# Side-chain swaps in a minibinder against biotin carboxyl carrier protein

The site on this bacterial biotin carboxyl carrier protein, a component of acetyl-CoA carboxylase, poses a problem of mixed chemistry. Nonpolar strand residues and a proline-containing loop lie among charges of both signs, so a partner must cover a greasy surface while accommodating groups that prefer water. The starting design is a helical minibinder of 81 residues. None of these binders has been made or assayed; all structures and binding effects are predictions.

Target sequence: MHEIRSPIVGTFYRAPAPDADTYVQVGDRLSEGSVLCIVEAMKLMNEIESDVSGKVVKILVENATPVEYNQPLFLIEKE

Starting binder: SSELEEKLLKEILELAEKVEKVNKDYAFYIIMIITRVLKGKYDKGRKTLKRFERYIKKNYDEEVADETEEIIKLFKKILGL

In silico complex, binder last:
Amino acid sequence: MHEIRSPIVGTFYRAPAPDADTYVQVGDRLSEGSVLCIVEAMKLMNEIESDVSGKVVKILVENATPVEYNQPLFLIEKE
Amino acid sequence: SSELEEKLLKEILELAEKVEKVNKDYAFYIIMIITRVLKGKYDKGRKTLKRFERYIKKNYDEEVADETEEIIKLFKKILGL
Repeated sequence: MHEIRSPIVGTFYRAPAPDADTYVQVGDRLSEGSVLCIVEAMKLMNEIESDVSGKVVKILVENATPVEYNQPLFLIEKE
Repeated sequence: SSELEEKLLKEILELAEKVEKVNKDYAFYIIMIITRVLKGKYDKGRKTLKRFERYIKKNYDEEVADETEEIIKLFKKILGL
């Protein structure tokens, strides 16, 4: 299982806007470079991209919660 | 110019501080637009501003209306609208 980890300390968000659909759901297939979430720090919204192609197996963090440097965010089954 | 843009963004950040204390959804939009301006993604910034304006129509918040209207005006100056 491949882990996507946070590159920074911040707040985890699953969607590009409060009223938008989430970037991904469990079971979604994604490509390398797909945006998975935002980690917001110091008034900057950092889009986190997948570095692999595969299937989302698990989302490890709830929307709008703090995350630490190198904290696992997603489990991806590589394809 | 980059000097004018920096001045306007500073004013936006000051107003946004009040908005963030009251309405986190409004603040999310404002911070997203700031990010896109700072990264030079002006087309995405314009699209996000348009989406924010539609969101405000559906989710009007009188408590931060004056601050939000000023923020939108400043963003429009930056984005050439």

Each mutant is compared with the reference, the best design up to that point. Swaps are always in the binder, and target residues are marked as such.

(1) With Glu20Ala and Phe28Leu, predicted binding suffers greatly. In the reference, Glu20 on helix 1 forms a salt bridge with target Lys43, while Phe28 on helix 2 lies against target Tyr13, Pro16, Ala17, Pro18 and Met45. The mutant cannot be placed reliably. Losing the charge, the broad ring or both could be responsible.

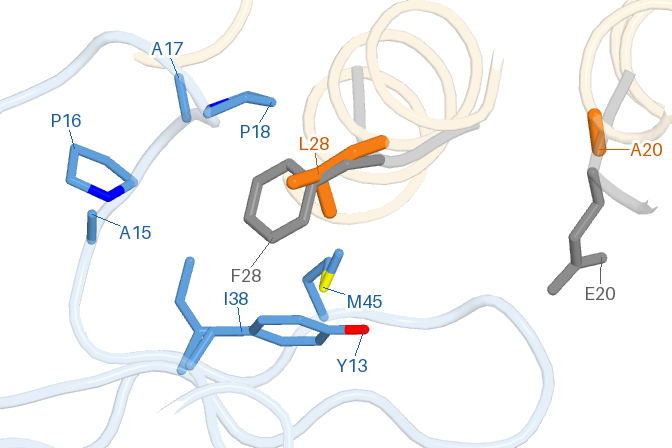
Phe28Leu and Glu20Ala with target Tyr13, Pro16 and Met45; old side chains are gray, new ones orange and target residues blue. Each close-up shows one of several predicted models, with close polar atoms joined by dashes; the description keeps to bonds found in a majority of the models.

(2) In this model, Arg51Trp and Tyr55Glu appear to leave the binder far worse at binding. Both original helix 3 residues meet target Asp19: Arg51 through a salt bridge and a backbone hydrogen bond, Tyr55 through packing. No dependable complex emerges, plausibly because the swaps remove a positive charge and add a negative one beside that aspartate.

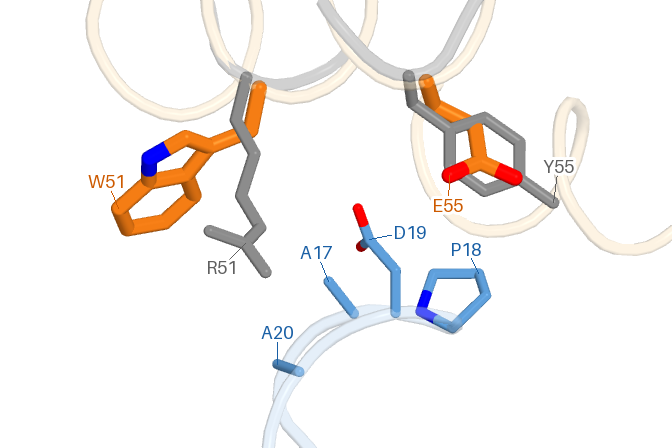
Arg51Trp and Tyr55Glu laid onto the reference pose, with target Pro18 and Asp19.

(3) When Ile31Lys and Tyr55Phe are applied, modelled binding strengthens greatly. Ile31 on helix 2 touches target Lys43, Leu44 and Met45; lysine keeps the first and last and adds a salt bridge to target Glu40, which now also lies near the binder's like-charged Glu20. Phe55 retains target Asp19 and gains Pro18. Either the ion pair or the wider loop contact may drive the gain. This mutant becomes the reference.

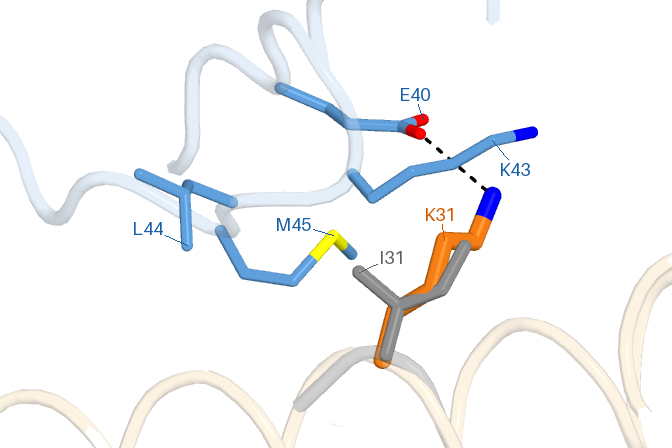
Ile31Lys with target Glu40, Lys43, Leu44 and Met45.

(4) With Glu17Asp and Glu53Met applied, binding is predicted to be enhanced. On helix 1, Glu17 has no lasting partner on the target, whereas the shorter aspartate pairs with target Lys43. Position 53 on helix 3 makes no stable contact either way, so the new salt bridge is the likelier, though unisolated, cause. Both swaps are carried forward.

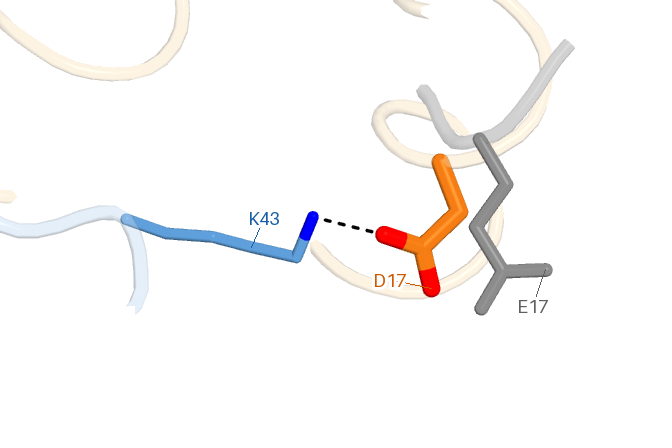
Glu17Asp with target Lys43.

(5) One would expect the mutant bearing Leu13Asp and Glu70Arg to bind much more weakly than the reference. Leu13 on helix 1 rests against target Lys43. Here the aspartate fails to engage that lysine, Asp17 loses its bridge to it, and Phe28 leaves target Ile38. Position 70 on helix 4 stays out of the interface.

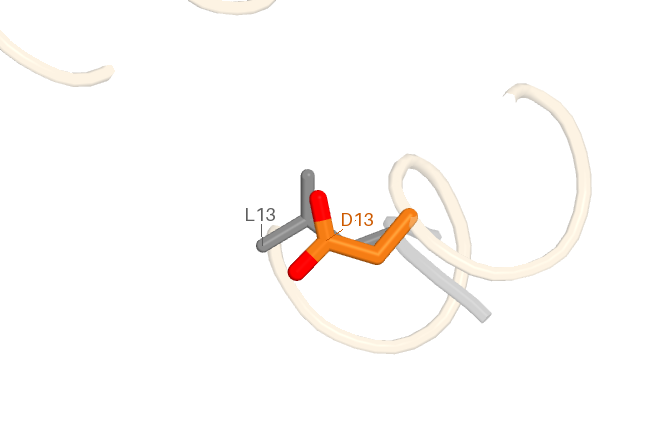
Leu13Asp, with the old binder laid onto the new pose and no target residue near enough to draw.

(6) As for Ser1Pro with Leu13Asp, computed binding suffers severely. Residue 1, in a terminal loop, has no regular target contact before or after. Asp13 only grazes target Lys43, suggesting that leucine's packing is surrendered in this mutant with little in return.

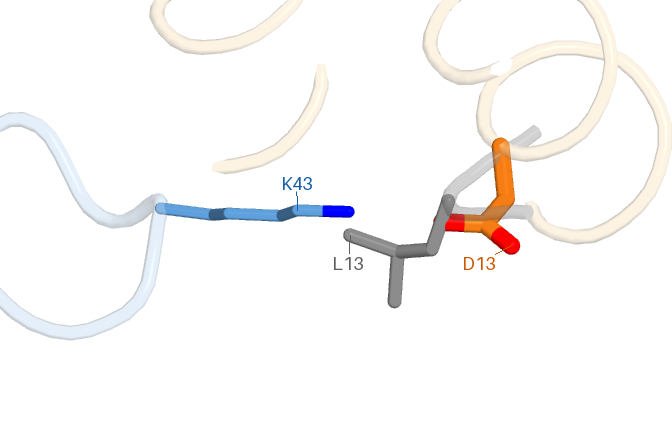
Leu13Asp with target Lys43.

(7) In this model, Leu13Asp and Ile56Val appear to make a much poorer binder. Neither residue at position 56 on helix 3 engages the target. Positions 13 and 17 both lose hold of target Lys43, which may loosen the attachment of helix 1.

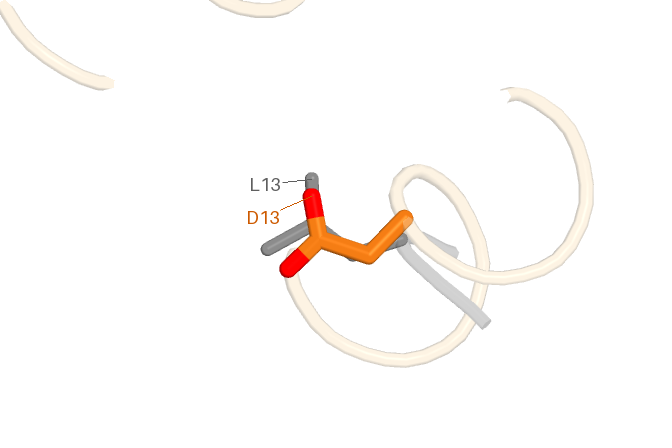
Leu13Asp, with the old binder superposed on the new pose and no target residue within drawing range.

(8) When Leu13Asp and Ile34Ser are applied, binding is expected to strengthen. Asp13 now forms a salt bridge with target Lys43, while Glu20 gives up its own and Phe28 loses target Ile38. Position 34 on helix 2 makes no persistent target contact, yet the contrast with mutants 5 to 7 suggests that serine there lets the aspartate pair productively. The contacts do not show how. Both swaps enter the reference.

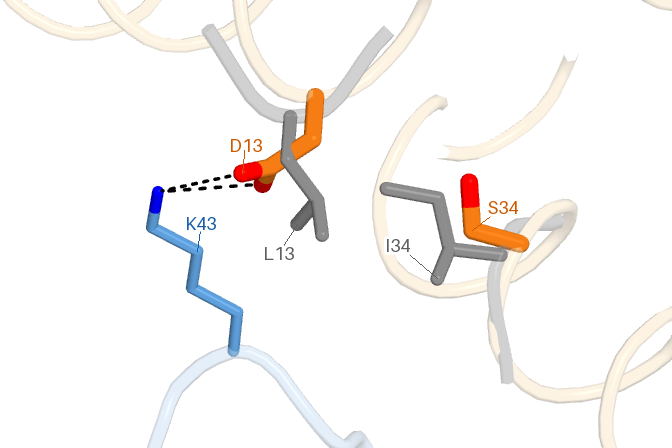
Leu13Asp and Ile34Ser with target Lys43.

(9) With Phe28Leu and Lys31Tyr applied, predicted binding is reduced. Leu28 keeps target Tyr13 and Met45 but no longer reaches the loop from Pro16 to Pro18. Tyr31 still lies against target Lys43 and Met45 but cannot form an ion pair with Glu40, and Arg51 loses its backbone hydrogen bond. New loop packing by the binder's Tyr29 and Met32 apparently does not compensate.

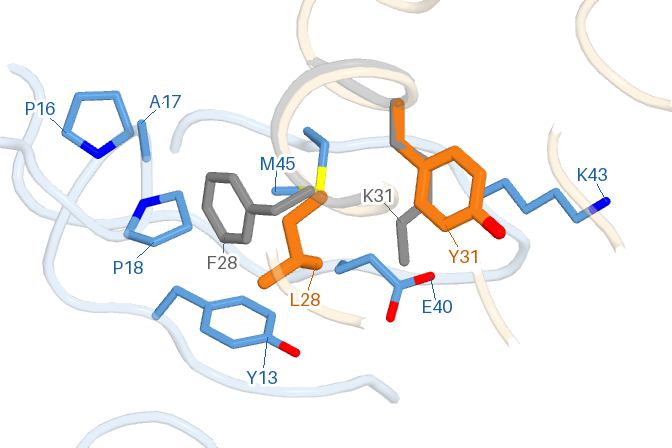
Phe28Leu and Lys31Tyr with target Tyr13, Pro18, Glu40 and Met45.

(10) The mutant carrying Asp13Tyr and Lys39His would be expected to bind more weakly. Tyr13 merely brushes target Lys43, where aspartate makes a salt bridge, and position 39 on helix 2 loses a marginal contact with target Asn46. The missing charge pair seems the larger loss, although the swaps are not separated.

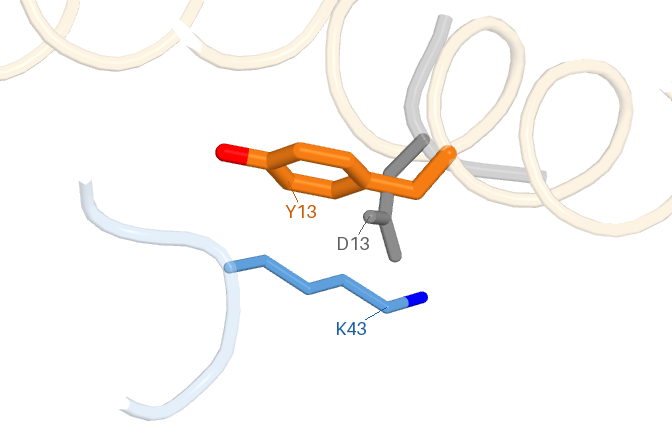
Asp13Tyr with target Lys43.

(11) In the case of Tyr29Ala and Arg51Lys, modelled binding suffers heavily. Tyr29 on helix 2 covers target Ala17 and Pro18 and hydrogen-bonds to Asp19; alanine does none of this. Lys51 preserves the charge but neither of arginine's bonds to target Asp19, hinting that the reach and shape of the guanidinium group matter.

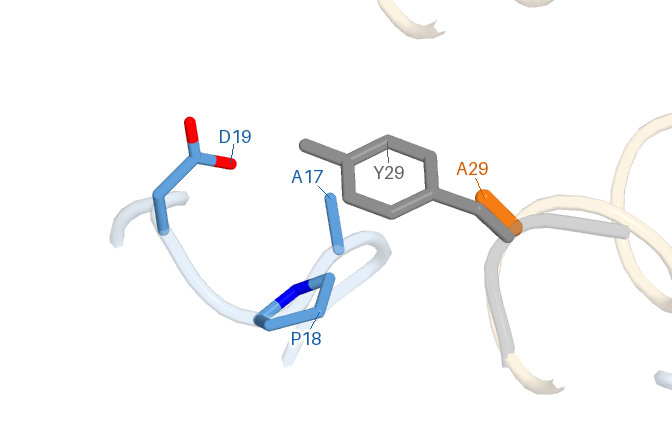
Tyr29Ala with target Ala17, Pro18 and Asp19.

(12) In this model, Asp25Glu and Tyr29Leu appear to leave the binder far less able to bind. In the reference, both helix 2 residues sit against target Pro18. The mutant has no trustworthy placement. Leucine lacks both the ring that suits a proline and the hydroxyl available to target Asp19, though the longer glutamate may also interfere.

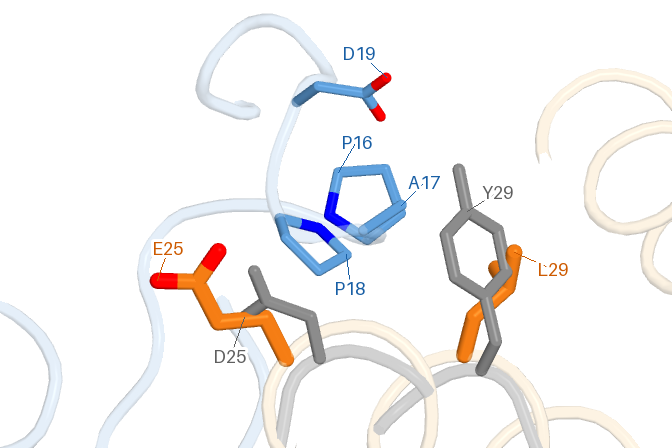
Tyr29Leu and Asp25Glu with target Pro16 through Asp19.

(13) When Phe28Tyr and Met32Phe are applied, computed binding weakens sharply. Met32 on helix 2 lies against target Ile38 and Met45, sharing the latter with Phe28. The mutant's binding geometry is uncertain, but an added hydroxyl and a rigid ring may be more than this nonpolar patch accommodates.

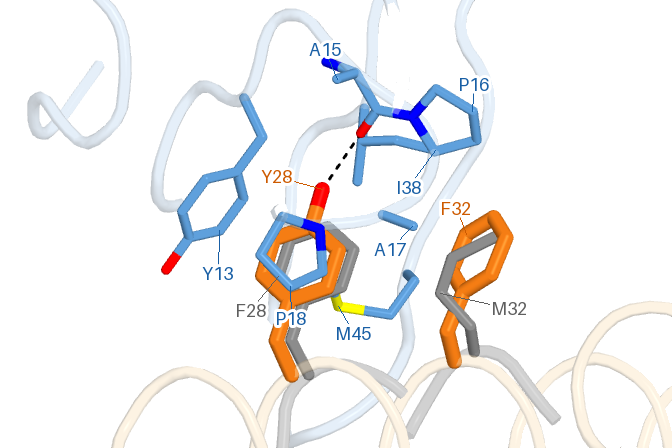
Phe28Tyr and Met32Phe with target Tyr13, Pro16, Ile38 and Met45.

(14) With Asp25Tyr and Met32Tyr applied, binding is predicted to be greatly reduced. Large rings replace a short side chain beside target Pro18 and a flexible one beside target Ile38 and Met45. No reliable arrangement is found. Crowding at position 32 would fit this result and the preceding one, but neither isolates it.

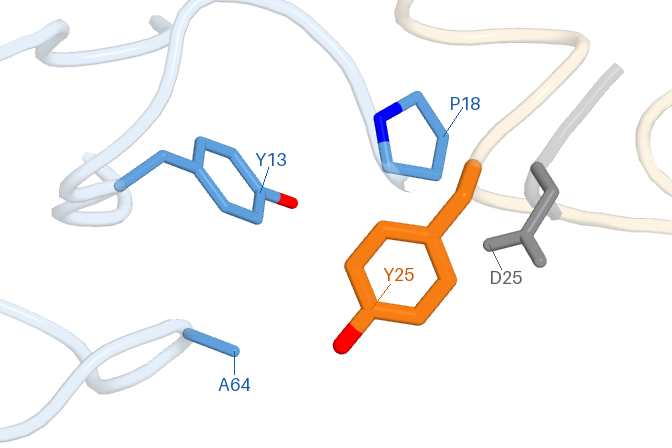
Asp25Tyr laid onto the reference pose, with target Tyr13, Pro18 and Ala64.

(15) One would expect the mutant with Asp17Asn and Arg36Asn to bind about as tightly as the reference. Asn17 holds target Lys43 by a hydrogen bond instead of a salt bridge. Position 36 on helix 2 loses its bridge to target Glu47, but the binder's Lys44 forms one. These replacements may offset the losses, and the reference is retained.

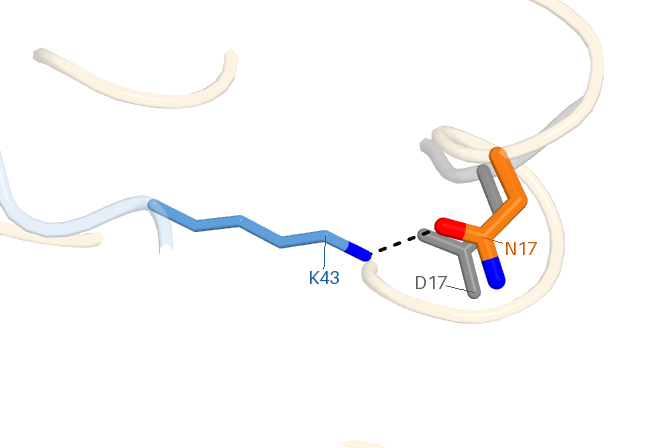
Asp17Asn with target Lys43.

(16) With Met32Lys and Arg36Lys, predicted binding suffers. Lys36 preserves the salt bridge to target Glu47. Lys32 abandons target Ile38 and Met45 to touch Pro16 and hydrogen-bond to its backbone. Although Phe28 picks up target Ile38, Arg51 loses its backbone bond to target Asp19. Forfeiting methionine's nonpolar packing is a plausible cause.

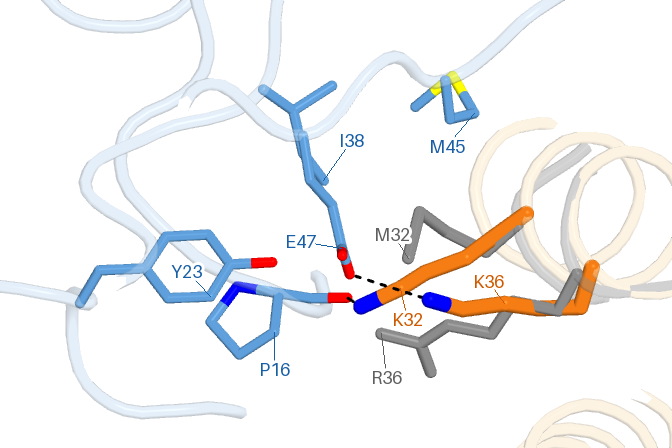
Met32Lys and Arg36Lys with target Pro16, Ile38, Met45 and Glu47.

(17) In this model, Phe28Leu and Arg51Gln appear to impair binding severely. Leu28 again keeps target Tyr13 and Met45 but loses Pro16 through Pro18, and neutral Gln51 lets go of target Asp19. Two holds on the same loop disappear together, probably outweighing the packing that the binder's Tyr29 and Met32 gain there.

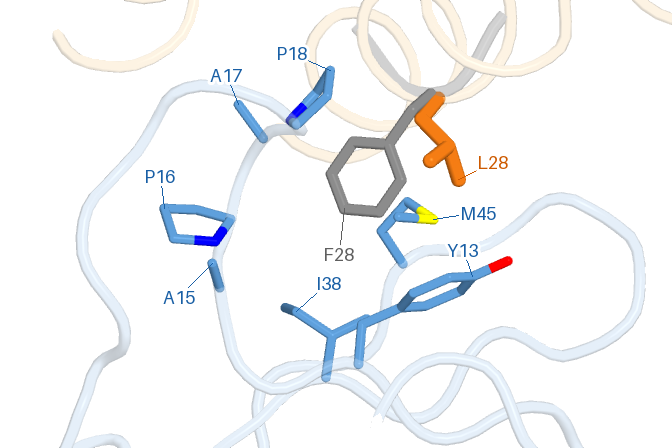
Phe28Leu with target Tyr13, Pro16, Pro18 and Met45.

The best design overall is mutant 8, which carries Leu13Asp, Glu17Asp, Ile31Lys, Ile34Ser, Glu53Met and Tyr55Phe. It is predicted to bind far better than the starting design, and its interface is modelled with confidence.

Final binder: SSELEEKLLKEIDELADKVEKVNKDYAFYIKMISTRVLKGKYDKGRKTLKRFMRFIKKNYDEEVADETEEIIKLFKKILGL

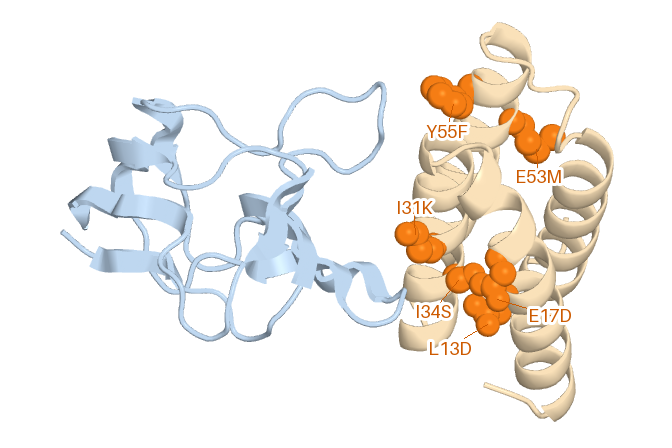
The final complex, with the target pale blue, the binder pale orange and side chains that differ from the start as orange spheres.

The predictions favor a nonpolar center on helix 2. Phenylalanine at 28 spans target Tyr13, Met45 and the proline loop, flexible methionine at 32 covers target Ile38 and Met45, and Thr35, never varied, hydrogen-bonds to the backbone of target Met45. The target loop around Pro18 and Asp19 is best served by the binder's Asp25, Tyr29, Arg51 and Phe55.

Around this center, the predictions favor complementary charges: lysine at 31 for target Glu40, and aspartates at 13 and 17 for target Lys43. Asp13 is favored only alongside Ser34, while positions 17 and 36 tolerate asparagine together when substitute contacts form. Although each was tried only with a second swap, the changes to avoid appear to be leucine or tyrosine at 28, a ring or lysine at 32, a larger residue at 25, and replacement of Tyr29 or Arg51.